# Side-chain chemistry at a nanobody interface with a DUF1249 protein

The helical site examined here, on a DUF1249 domain-containing protein from a Gammaproteobacteria bacterium, mixes nonpolar side chains with lysine and arginine. A binder must cover the greasy surface without stranding the neighboring charges away from water.

Target sequence: MQSNYQFKLLNFNHLMQLYETNYCMIIRLLREKSMNKKPTSIKFSNHTLHYEPVSESKYTSIFKLYYKYWNDSSCNGEYHIKPHLIFTLYKDAKILDVQSLSQHQKFEDSINNKIKINLSIFKWLKSIISKPYIFQ

Starting nanobody (VHH) sequence: QVKLQESGGGLVQPGESLTLSCAVSVRISSILDLGWYRQAPGKQREMVASIIFIDLPDYLDSVKGRFTVSRDNTKNTVKLQMNSLKPEDTAIYYCNAFDFRGDDLYDYWGQGTQVTVSS

Predicted structure:
Amino acid sequence: MQSNYQFKLLNFNHLMQLYETNYCMIIRLLREKSMNKKPTSIKFSNHTLHYEPVSESKYTSIFKLYYKYWNDSSCNGEYHIKPHLIFTLYKDAKILDVQSLSQHQKFEDSINNKIKINLSIFKWLKSIISKPYIFQ
Amino acid sequence: QVKLQESGGGLVQPGESLTLSCAVSVRISSILDLGWYRQAPGKQREMVASIIFIDLPDYLDSVKGRFTVSRDNTKNTVKLQMNSLKPEDTAIYYCNAFDFRGDDLYDYWGQGTQVTVSS
């Protein structure tokens, strides 16, 4: 019988690794795309990545990062925004935290839920970093 | 330069099993994210299964319980066990290794191996 403590310790280690890895990935993304103090956008073939700084201090950066997608209507497409998240970069601790901006409140603080959320962030950031950027 | 070589694809009947293997030219015990993507004709490439931090598996919802990703650090391979195969699993399967060390980004892909599940 393996103790419940060892299972929880393994999951905690994974969560901390995700926080730290997502910090490194966001730092690389922001540096490579010159996303620091100004709103910036990068256009892909059918969507646009937007960086929107919210606040900046010595140890903390708060920002939004999201896609705008073109609606495929005729002359005047409408944009859809995903995801509805706010990010906090803790520069001294070297971790990235994320919160939902949706009306559906972000309730859960279980380690497994936090792993799922931060794993989704990892996969999203990986897809951004890995893609060649080819635009007009 | 990291090289990835997939093997084990083929033509199978629905409900059968296949094991894909990916040989990696560098030590895999330190690779951040190592796993499998697939691309069906006319569709975008999608993650199927990966191992992050050596021991954190992640799966596409439609393959959970049927597919198992594993790594063999001794043989320097990552494997995808695919059970209960369905026609919708038909795709080219790609091995991917993703890592970064300091300022260097490593994102390597294999050539792909075809998996076809007859209808």
């Amino acid at each position: 019988m393996q103790s419940n403590y060892q299972f929880k310790l393994l999951n905690f280690n994974h969560l901390m690794q995700l926080y730290e890895t997502n910090y490194c990935m966001i730092i690389r993304l922001l540096r490579e795309k010159s996303m620091n103090k100004k709103p910036t956008s990068i256009k892909f073939s059918n969507h646009t990545l937007h960086y929107e700084p919210v606040s900046e201090s010595k140890y903390t950066s708060i920002f939004k990062l999201y896609y705008k997608y073109w609606n495929d209507s005729s002359c005047n497409g409408e944009y859809h925004i995903k995801p509805h998240l706010i990010f906090t970069l803790y520069k001294d601790a070297k971790i990235l935290d994320v919160q939902s901006l949706s009306q559906h409140q972000k309730f859960e603080d279980s380690i497994n839920n936090k792993i799922k959320i931060n794993l989704s962030i990892f996969k999203w950031l990986k897809s951004i970093i890995s893609k060649p950027y080819i635009f007009q | 330069q990291v090289k990835l070589q997939e093997s084990g694809g083929g033509l199978v009947q629905p409900g059968e099993s296949l094991t894909l293997s990916c040989a990696v030219s560098v030590r895999i015990s330190s690779i951040l994210d190592l796993g499998w993507y697939r691309q069906a004709p006319g569709k975008q490439r999608e993650m199927v299964a990966s191992i992050i931090f050596i021991d954190l598996p992640d799966y596409l919802d439609s393959v959970k319980g049927r597919f198992t990703v594993s790594r063999d650090n001794t043989k320097n391979t990552v494997k995808l066990q695919m059970n209960s195969l369905k026609p919708e699993d038909t795709a080219i399967y790609y091995c991917n290794a993703f890592d970064f060390r300091g300022d260097d980004l490593y994102d390597y892909w294999g050539q792909g191996t075809q998996v076809t599940v007859s209808s």

All structures and binding outcomes here are computed predictions, not measurements. Residues are numbered sequentially along each chain, rather than by an antibody scheme. Each trial mutates the best design so far, called the template.

## Contacts of CDR2 and CDR3

In trial 1, as a result of L105D and D107E, predicted affinity falls sharply. In the template's CDR3, Leu105 lies against target Arg28 and Ile129, and Asp107 hydrogen-bonds to target Ser130. The variant has no reliable placement. Aspartate may suit the nonpolar contact poorly, and the longer glutamate may overshoot the serine, but the effects cannot be separated.

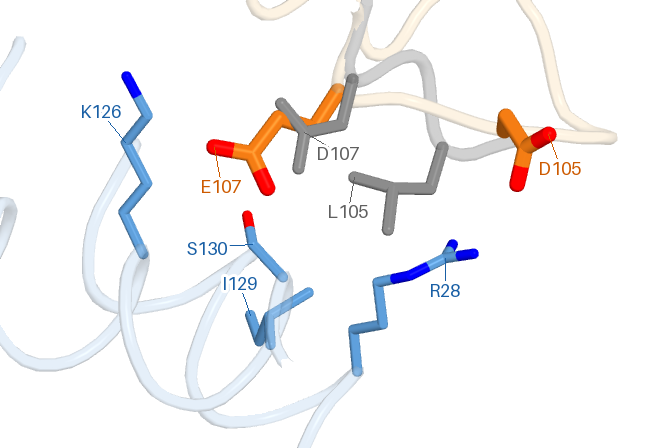
L105D and D107E laid onto the earlier pose near target Arg28, Lys126, Ile129 and Ser130, with old side chains gray, new ones orange and target residues blue. In every panel, a dashed line is a polar contact in that particular model; only those that persist from model to model count as bonds in the text.

In trial 2, the F53M/D103N variant is predicted to perform far worse than the template. Phe53 in CDR2 covers target Gln17, Leu18 and Thr21, while Asp103 in CDR3 has a backbone hydrogen bond with target Arg28 and a salt bridge with target Arg31. The mutations remove a flat ring and a negative charge, and either loss could explain why no dependable pose emerges.

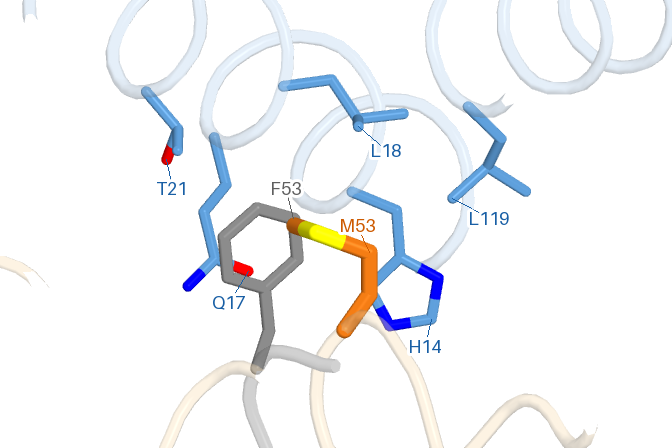
F53M with target His14, Gln17, Leu18, Thr21 and Leu119.

With L56V in trial 3, modelled binding suffers greatly. Leu56 in CDR2 rests against target His14, whereas the variant's position is uncertain. Valine is a carbon shorter and may not reach the histidine in this arrangement of the loop.

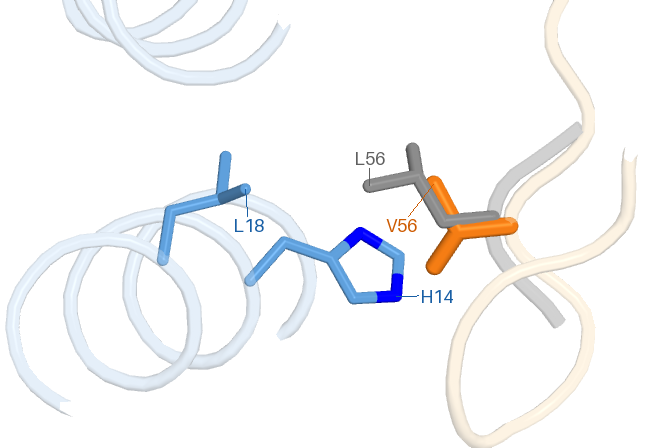
L56V laid onto the earlier pose, with target His14 and Leu18.

Trial 4 checks N96S with L105T in silico, and the pair looks like a major downgrade. The template's Asn96, in CDR3, hydrogen-bonds to target Lys126, and Leu105 contacts target Arg28 and Ile129. The variant cannot be placed with confidence. Both replacements are shorter and might fall short of these partners, so the starting design remains the template.

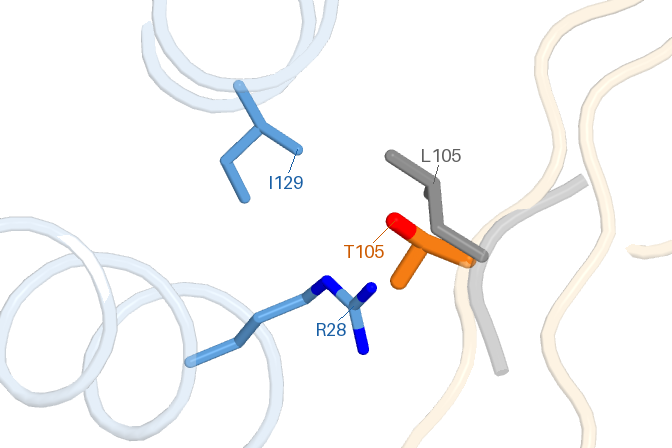
L105T laid onto the earlier pose, with target Arg28 and Ile129.

## CDR3 and the target helices

The F100L mutant of trial 5 is expected to bind more avidly than the template. Phe100 in CDR3 sits against target Cys24 and Met25; leucine keeps these contacts and adds target Arg28. A smaller, branched side chain may fit this helical surface better than a rigid ring. F100L is carried forward.

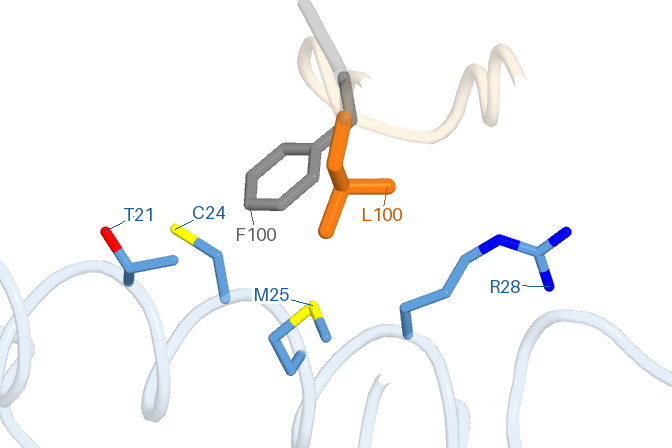
F100L with target Thr21, Cys24, Met25 and Arg28.

In trial 6, as a result of N96A and L105P, computed affinity drops steeply. In the new template, Asn96 still bonds to target Lys126, and Leu105 touches target Ile129. Alanine's side chain cannot accept a hydrogen bond, and proline restricts the loop backbone. Either could account for the lack of a credible pose.

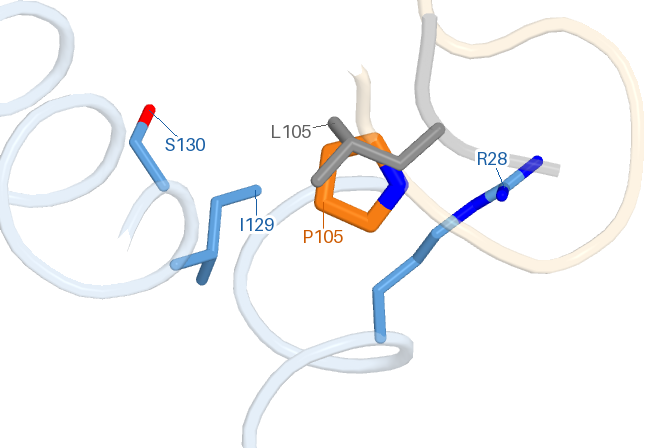
L105P with target Arg28, Ile129 and Ser130.

Against the target, the F53I/N96D variant of trial 7 performs far worse than the template in the model. Phe53 spans target Gln17, Leu18 and Thr21, and Asn96 engages target Lys126. Isoleucine is nonpolar but lacks the ring's breadth, while aspartate could in principle pair with the lysine. The complex is too uncertain to show which mutation is responsible.

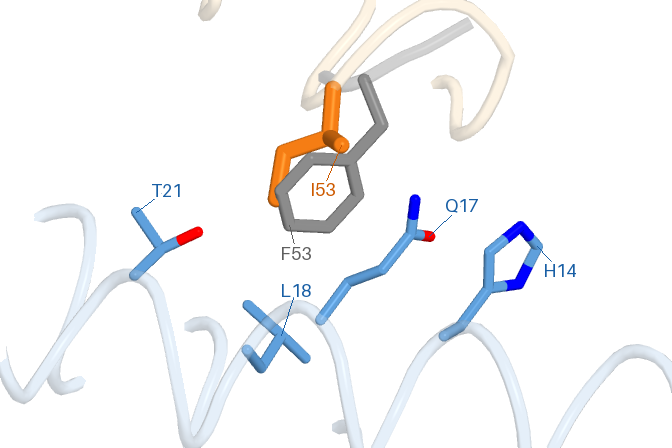
F53I laid onto the earlier pose, with target His14, Gln17, Leu18 and Thr21.

With F98D in trial 8, predicted binding suffers severely. Phe98 in CDR3 lies against target Met25 and Lys126, and its replacement leaves no trustworthy pose. Although aspartate complements lysine's charge, this position probably needs to cover the methionine and the hydrocarbon stem of the lysine, which a small carboxylate cannot do.

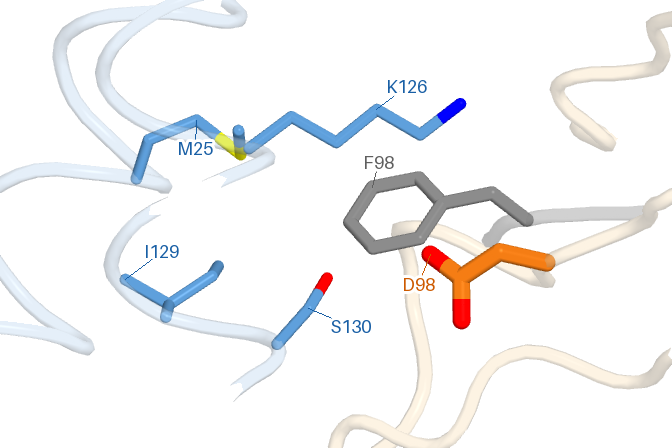
F98D laid onto the earlier pose, with target Met25, Lys126, Ile129 and Ser130.

Trial 9 checks P57L with D104R computationally, and the pair looks like an upgrade. Position 57 in CDR2 has no persistent contact with the target as either residue. In CDR3, Asp104 also has none, Arg104 only grazes target Arg28, and neighboring Leu105 gains contact with target Ser130. These contacts do not explain the gain well, and altered loop conformation is only one possibility. Both mutations enter the template.

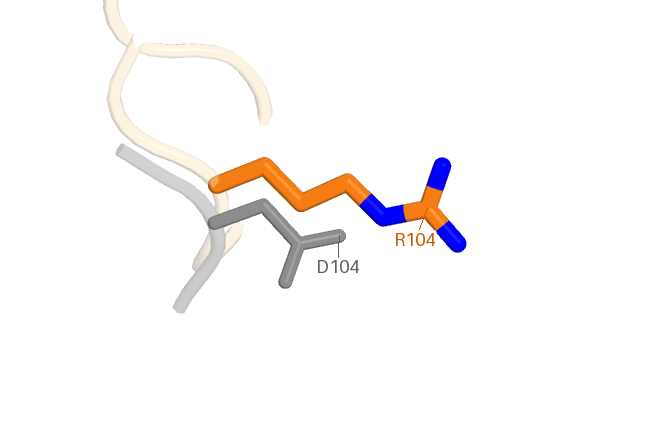
D104R, with no target residue close enough to be drawn.

## Around target Lys123 and Lys126

The D58Q/N96Y mutant of trial 10 is expected to bind far less avidly than the template. Asp58 in CDR2 touches target Leu119 and forms a salt bridge with target Lys123, while Asn96 bonds to target Lys126. Glutamine removes the charge, and tyrosine may crowd the space beside Lys126. With no well-defined pose, both remain plausible causes.

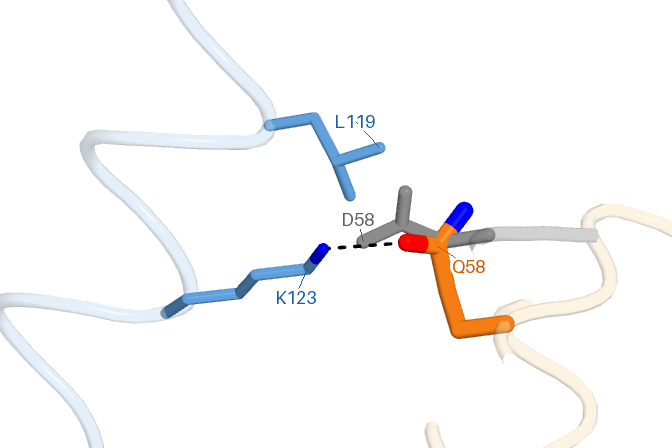
D58Q with target Leu119 and Lys123.

In trial 11, as a result of D33E and L56V, predicted affinity increases. Asp33 in CDR1 contacts target Phe122 and pairs with target Lys126; the longer glutamate keeps these interactions and also pairs with target Lys123. The pose shifts, and where Leu56 touched target His14, Val56 sits among target Tyr5, Phe7, Leu10 and Leu119.

Elsewhere, binder Ser50 gains a hydrogen bond to target Lys123, and Ile52 gains contact with target Leu119 and Lys123. In exchange, binder Phe53 leaves target Thr21, Asp55 loses its bond to target His14, and Asp58 leaves target Leu119. L56V alone fared far worse in trial 3, so its value appears to depend on context, whether Glu33 or the mutations adopted in between. Valine may suit the nonpolar cluster available in the shifted pose. Both mutations are carried forward.

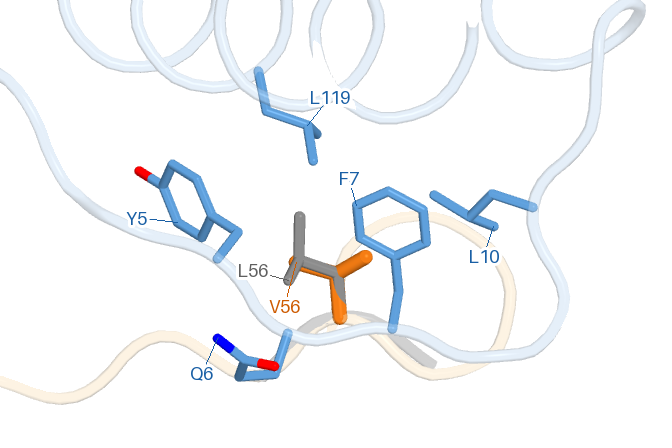
L56V with the old binder laid onto the new pose, among target Tyr5, Gln6, Phe7, Leu10 and Leu119.

In trial 12, the E33K/L105I variant is predicted to perform far worse than the template. It adopts a different pose. Glu33 had met target Phe122, Lys123 and Lys126, whereas Lys33 hydrogen-bonds to target Gln17 and pairs with target Glu20. Leu105 had covered target Cys24, Met25 and Arg28, whereas Ile105 meets target His14. Repulsion from the target lysines is a likely contributor, although the isoleucine may also matter.

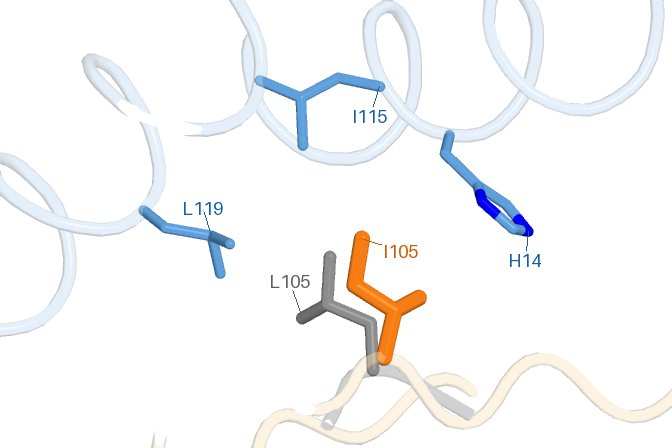
L105I with the old binder laid onto the new pose, near target His14, Ile115 and Leu119.

## Side-chain size and polarity across the CDRs

With D58E and L105F in trial 13, modelled binding suffers heavily. Asp58 now touches target Tyr5 and pairs with target Lys123, and Leu105 lies along target Cys24, Met25 and Arg28. Both mutations keep the general chemistry but add bulk, which may be why no convincing placement is found.

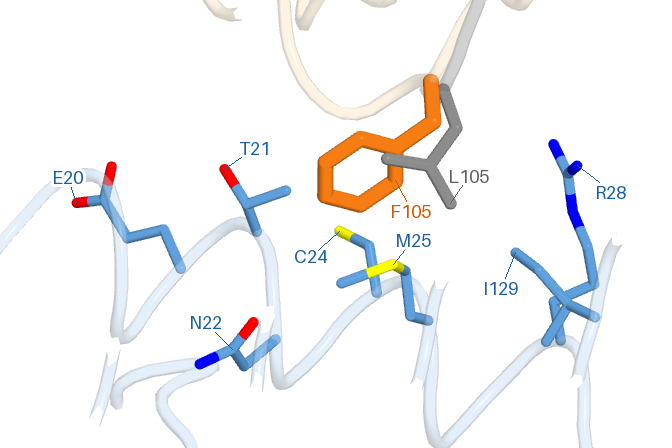
L105F laid onto the earlier pose, with target Glu20, Thr21, Asn22, Cys24, Met25, Arg28 and Ile129.

Trial 14 checks I52A with L105F in silico, and the combination looks like a large downgrade. Ile52 in CDR2 covers target Leu119, Phe122 and Lys123, most of which alanine would probably leave exposed. Phenylalanine again replaces the leucine beside target Cys24, Met25 and Arg28. The pose is unresolved, and the loss cannot be assigned to either mutation.

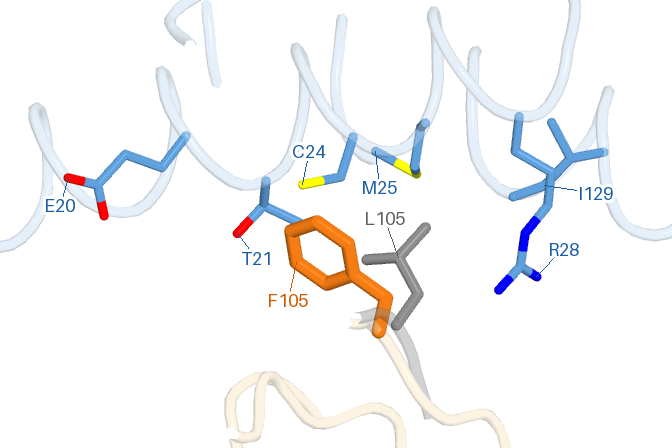
L105F laid onto the earlier pose, with target Glu20, Thr21, Cys24, Met25, Arg28 and Ile129.

The single L105F mutant of trial 15 is expected to bind far less avidly than the template. The nanobody takes a different pose, in which position 105 exchanges target Cys24, Met25 and Arg28 for target Leu85 and Ile117 and a backbone hydrogen bond with target Asn113. The original site seems to fit leucine's shape better than a ring. Because L105F is damaging alone, the preceding two trials say little about D58E or I52A.

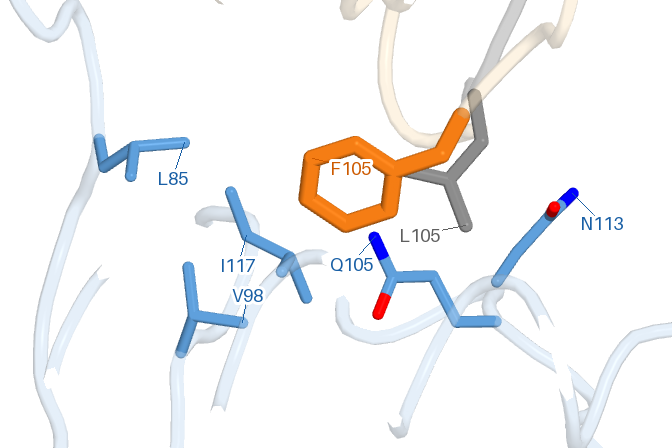
L105F with the old binder laid onto the new pose, near target Leu85, Val98, Gln105, Asn113 and Ile117.

In trial 16, as a result of I54F, computed affinity decreases greatly. Ile54 in CDR2 rests against Leu9 in a target loop, and the variant has no reliable pose. Phenylalanine is also nonpolar, so size or shape is the more likely problem.

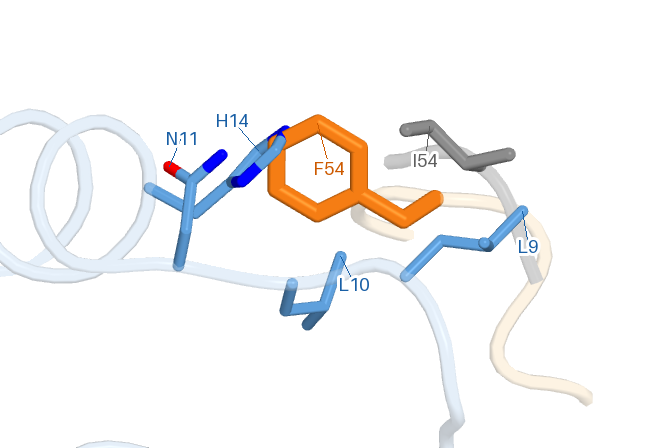
I54F laid onto the earlier pose, with target Leu9, Leu10, Asn11 and His14.

Against the target, the Y106R variant of trial 17 is predicted to perform worse than the template. Neither residue at this CDR3 position makes lasting contact with the target. However, binder Asn96 loses its bond to target Lys126, and Phe98 loses contact with target Met25. The tyrosine may support the loop that presents them.

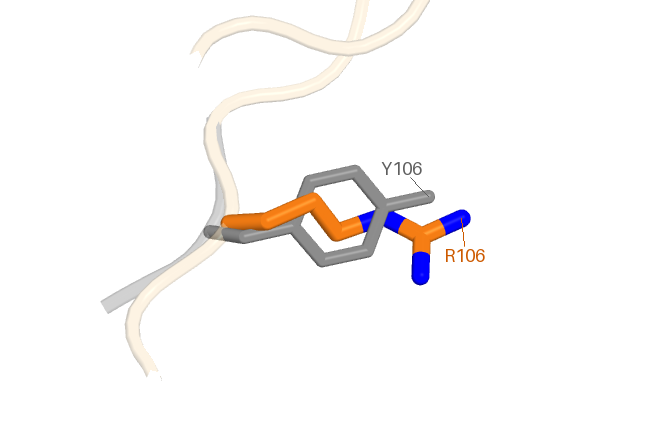
Y106R, with no target residue close enough to be drawn.

With L32D and E33A in trial 18, predicted binding suffers greatly. In CDR1, Leu32 lies against target Thr21 and Phe122, and Glu33 contacts target Phe122 while bridging Lys123 and Lys126. The variant binds elsewhere in the model, with Asp32 paired to target Lys82 and Ala33 making no consistent contact. Losing nonpolar cover and charge pairing together plausibly releases CDR1 from its site.

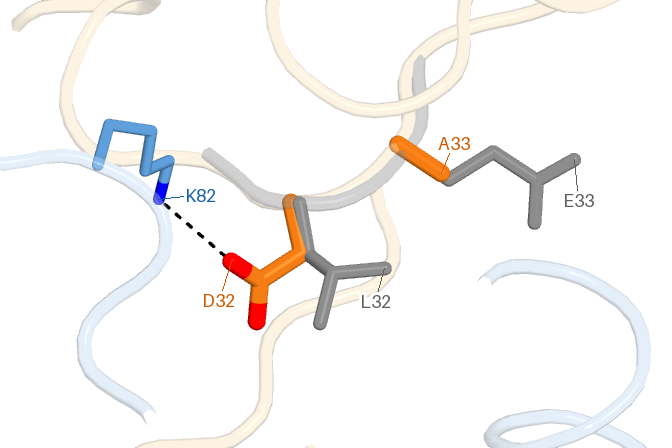
L32D and E33A with the old binder laid onto the new pose, near target Lys82.

## What the predictions favor

The best design overall comes from trial 11 and carries D33E, L56V, P57L, F100L and D104R. It is predicted to bind far better than the starting design, with a confidently modelled interface.

Final sequence: QVKLQESGGGLVQPGESLTLSCAVSVRISSILELGWYRQAPGKQREMVASIIFIDVLDYLDSVKGRFTVSRDNTKNTVKLQMNSLKPEDTAIYYCNAFDLRGDRLYDYWGQGTQVTVSS

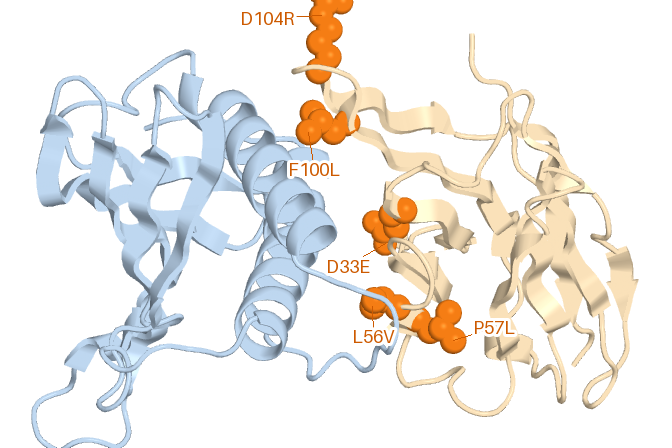
The final complex, with the target pale blue, the binder pale orange and side chains that differ from the start as orange spheres.

The predictions favor acidic and polar partners for target Lys123 and Lys126, supplied by binder Glu33, Asp58, Ser50 and Asn96. Nonpolar side chains surround them: binder Leu32, Ile52 and Phe98 cover target Phe122, and Phe53 lies along the helix bearing target His14, Gln17 and Leu18. Apart from Phe98, support for these residues comes from modelled contacts and paired mutations.

Single mutations favor an aromatic ring over a charge at binder position 98, but aliphatic side chains over phenylalanine at 54, 100 and 105. Leu100 and Leu105 suit the helix around target Cys24. Ile54 and Val56 suit the target's N-terminal loop, the valine only in the context of the other mutations.

The predictions argue against adding bulk at binder positions 54 and 105, putting a carboxylate at 98, and replacing the supporting Tyr106 with arginine. Less directly, they caution against removing or reversing the negative charges that face the target lysines.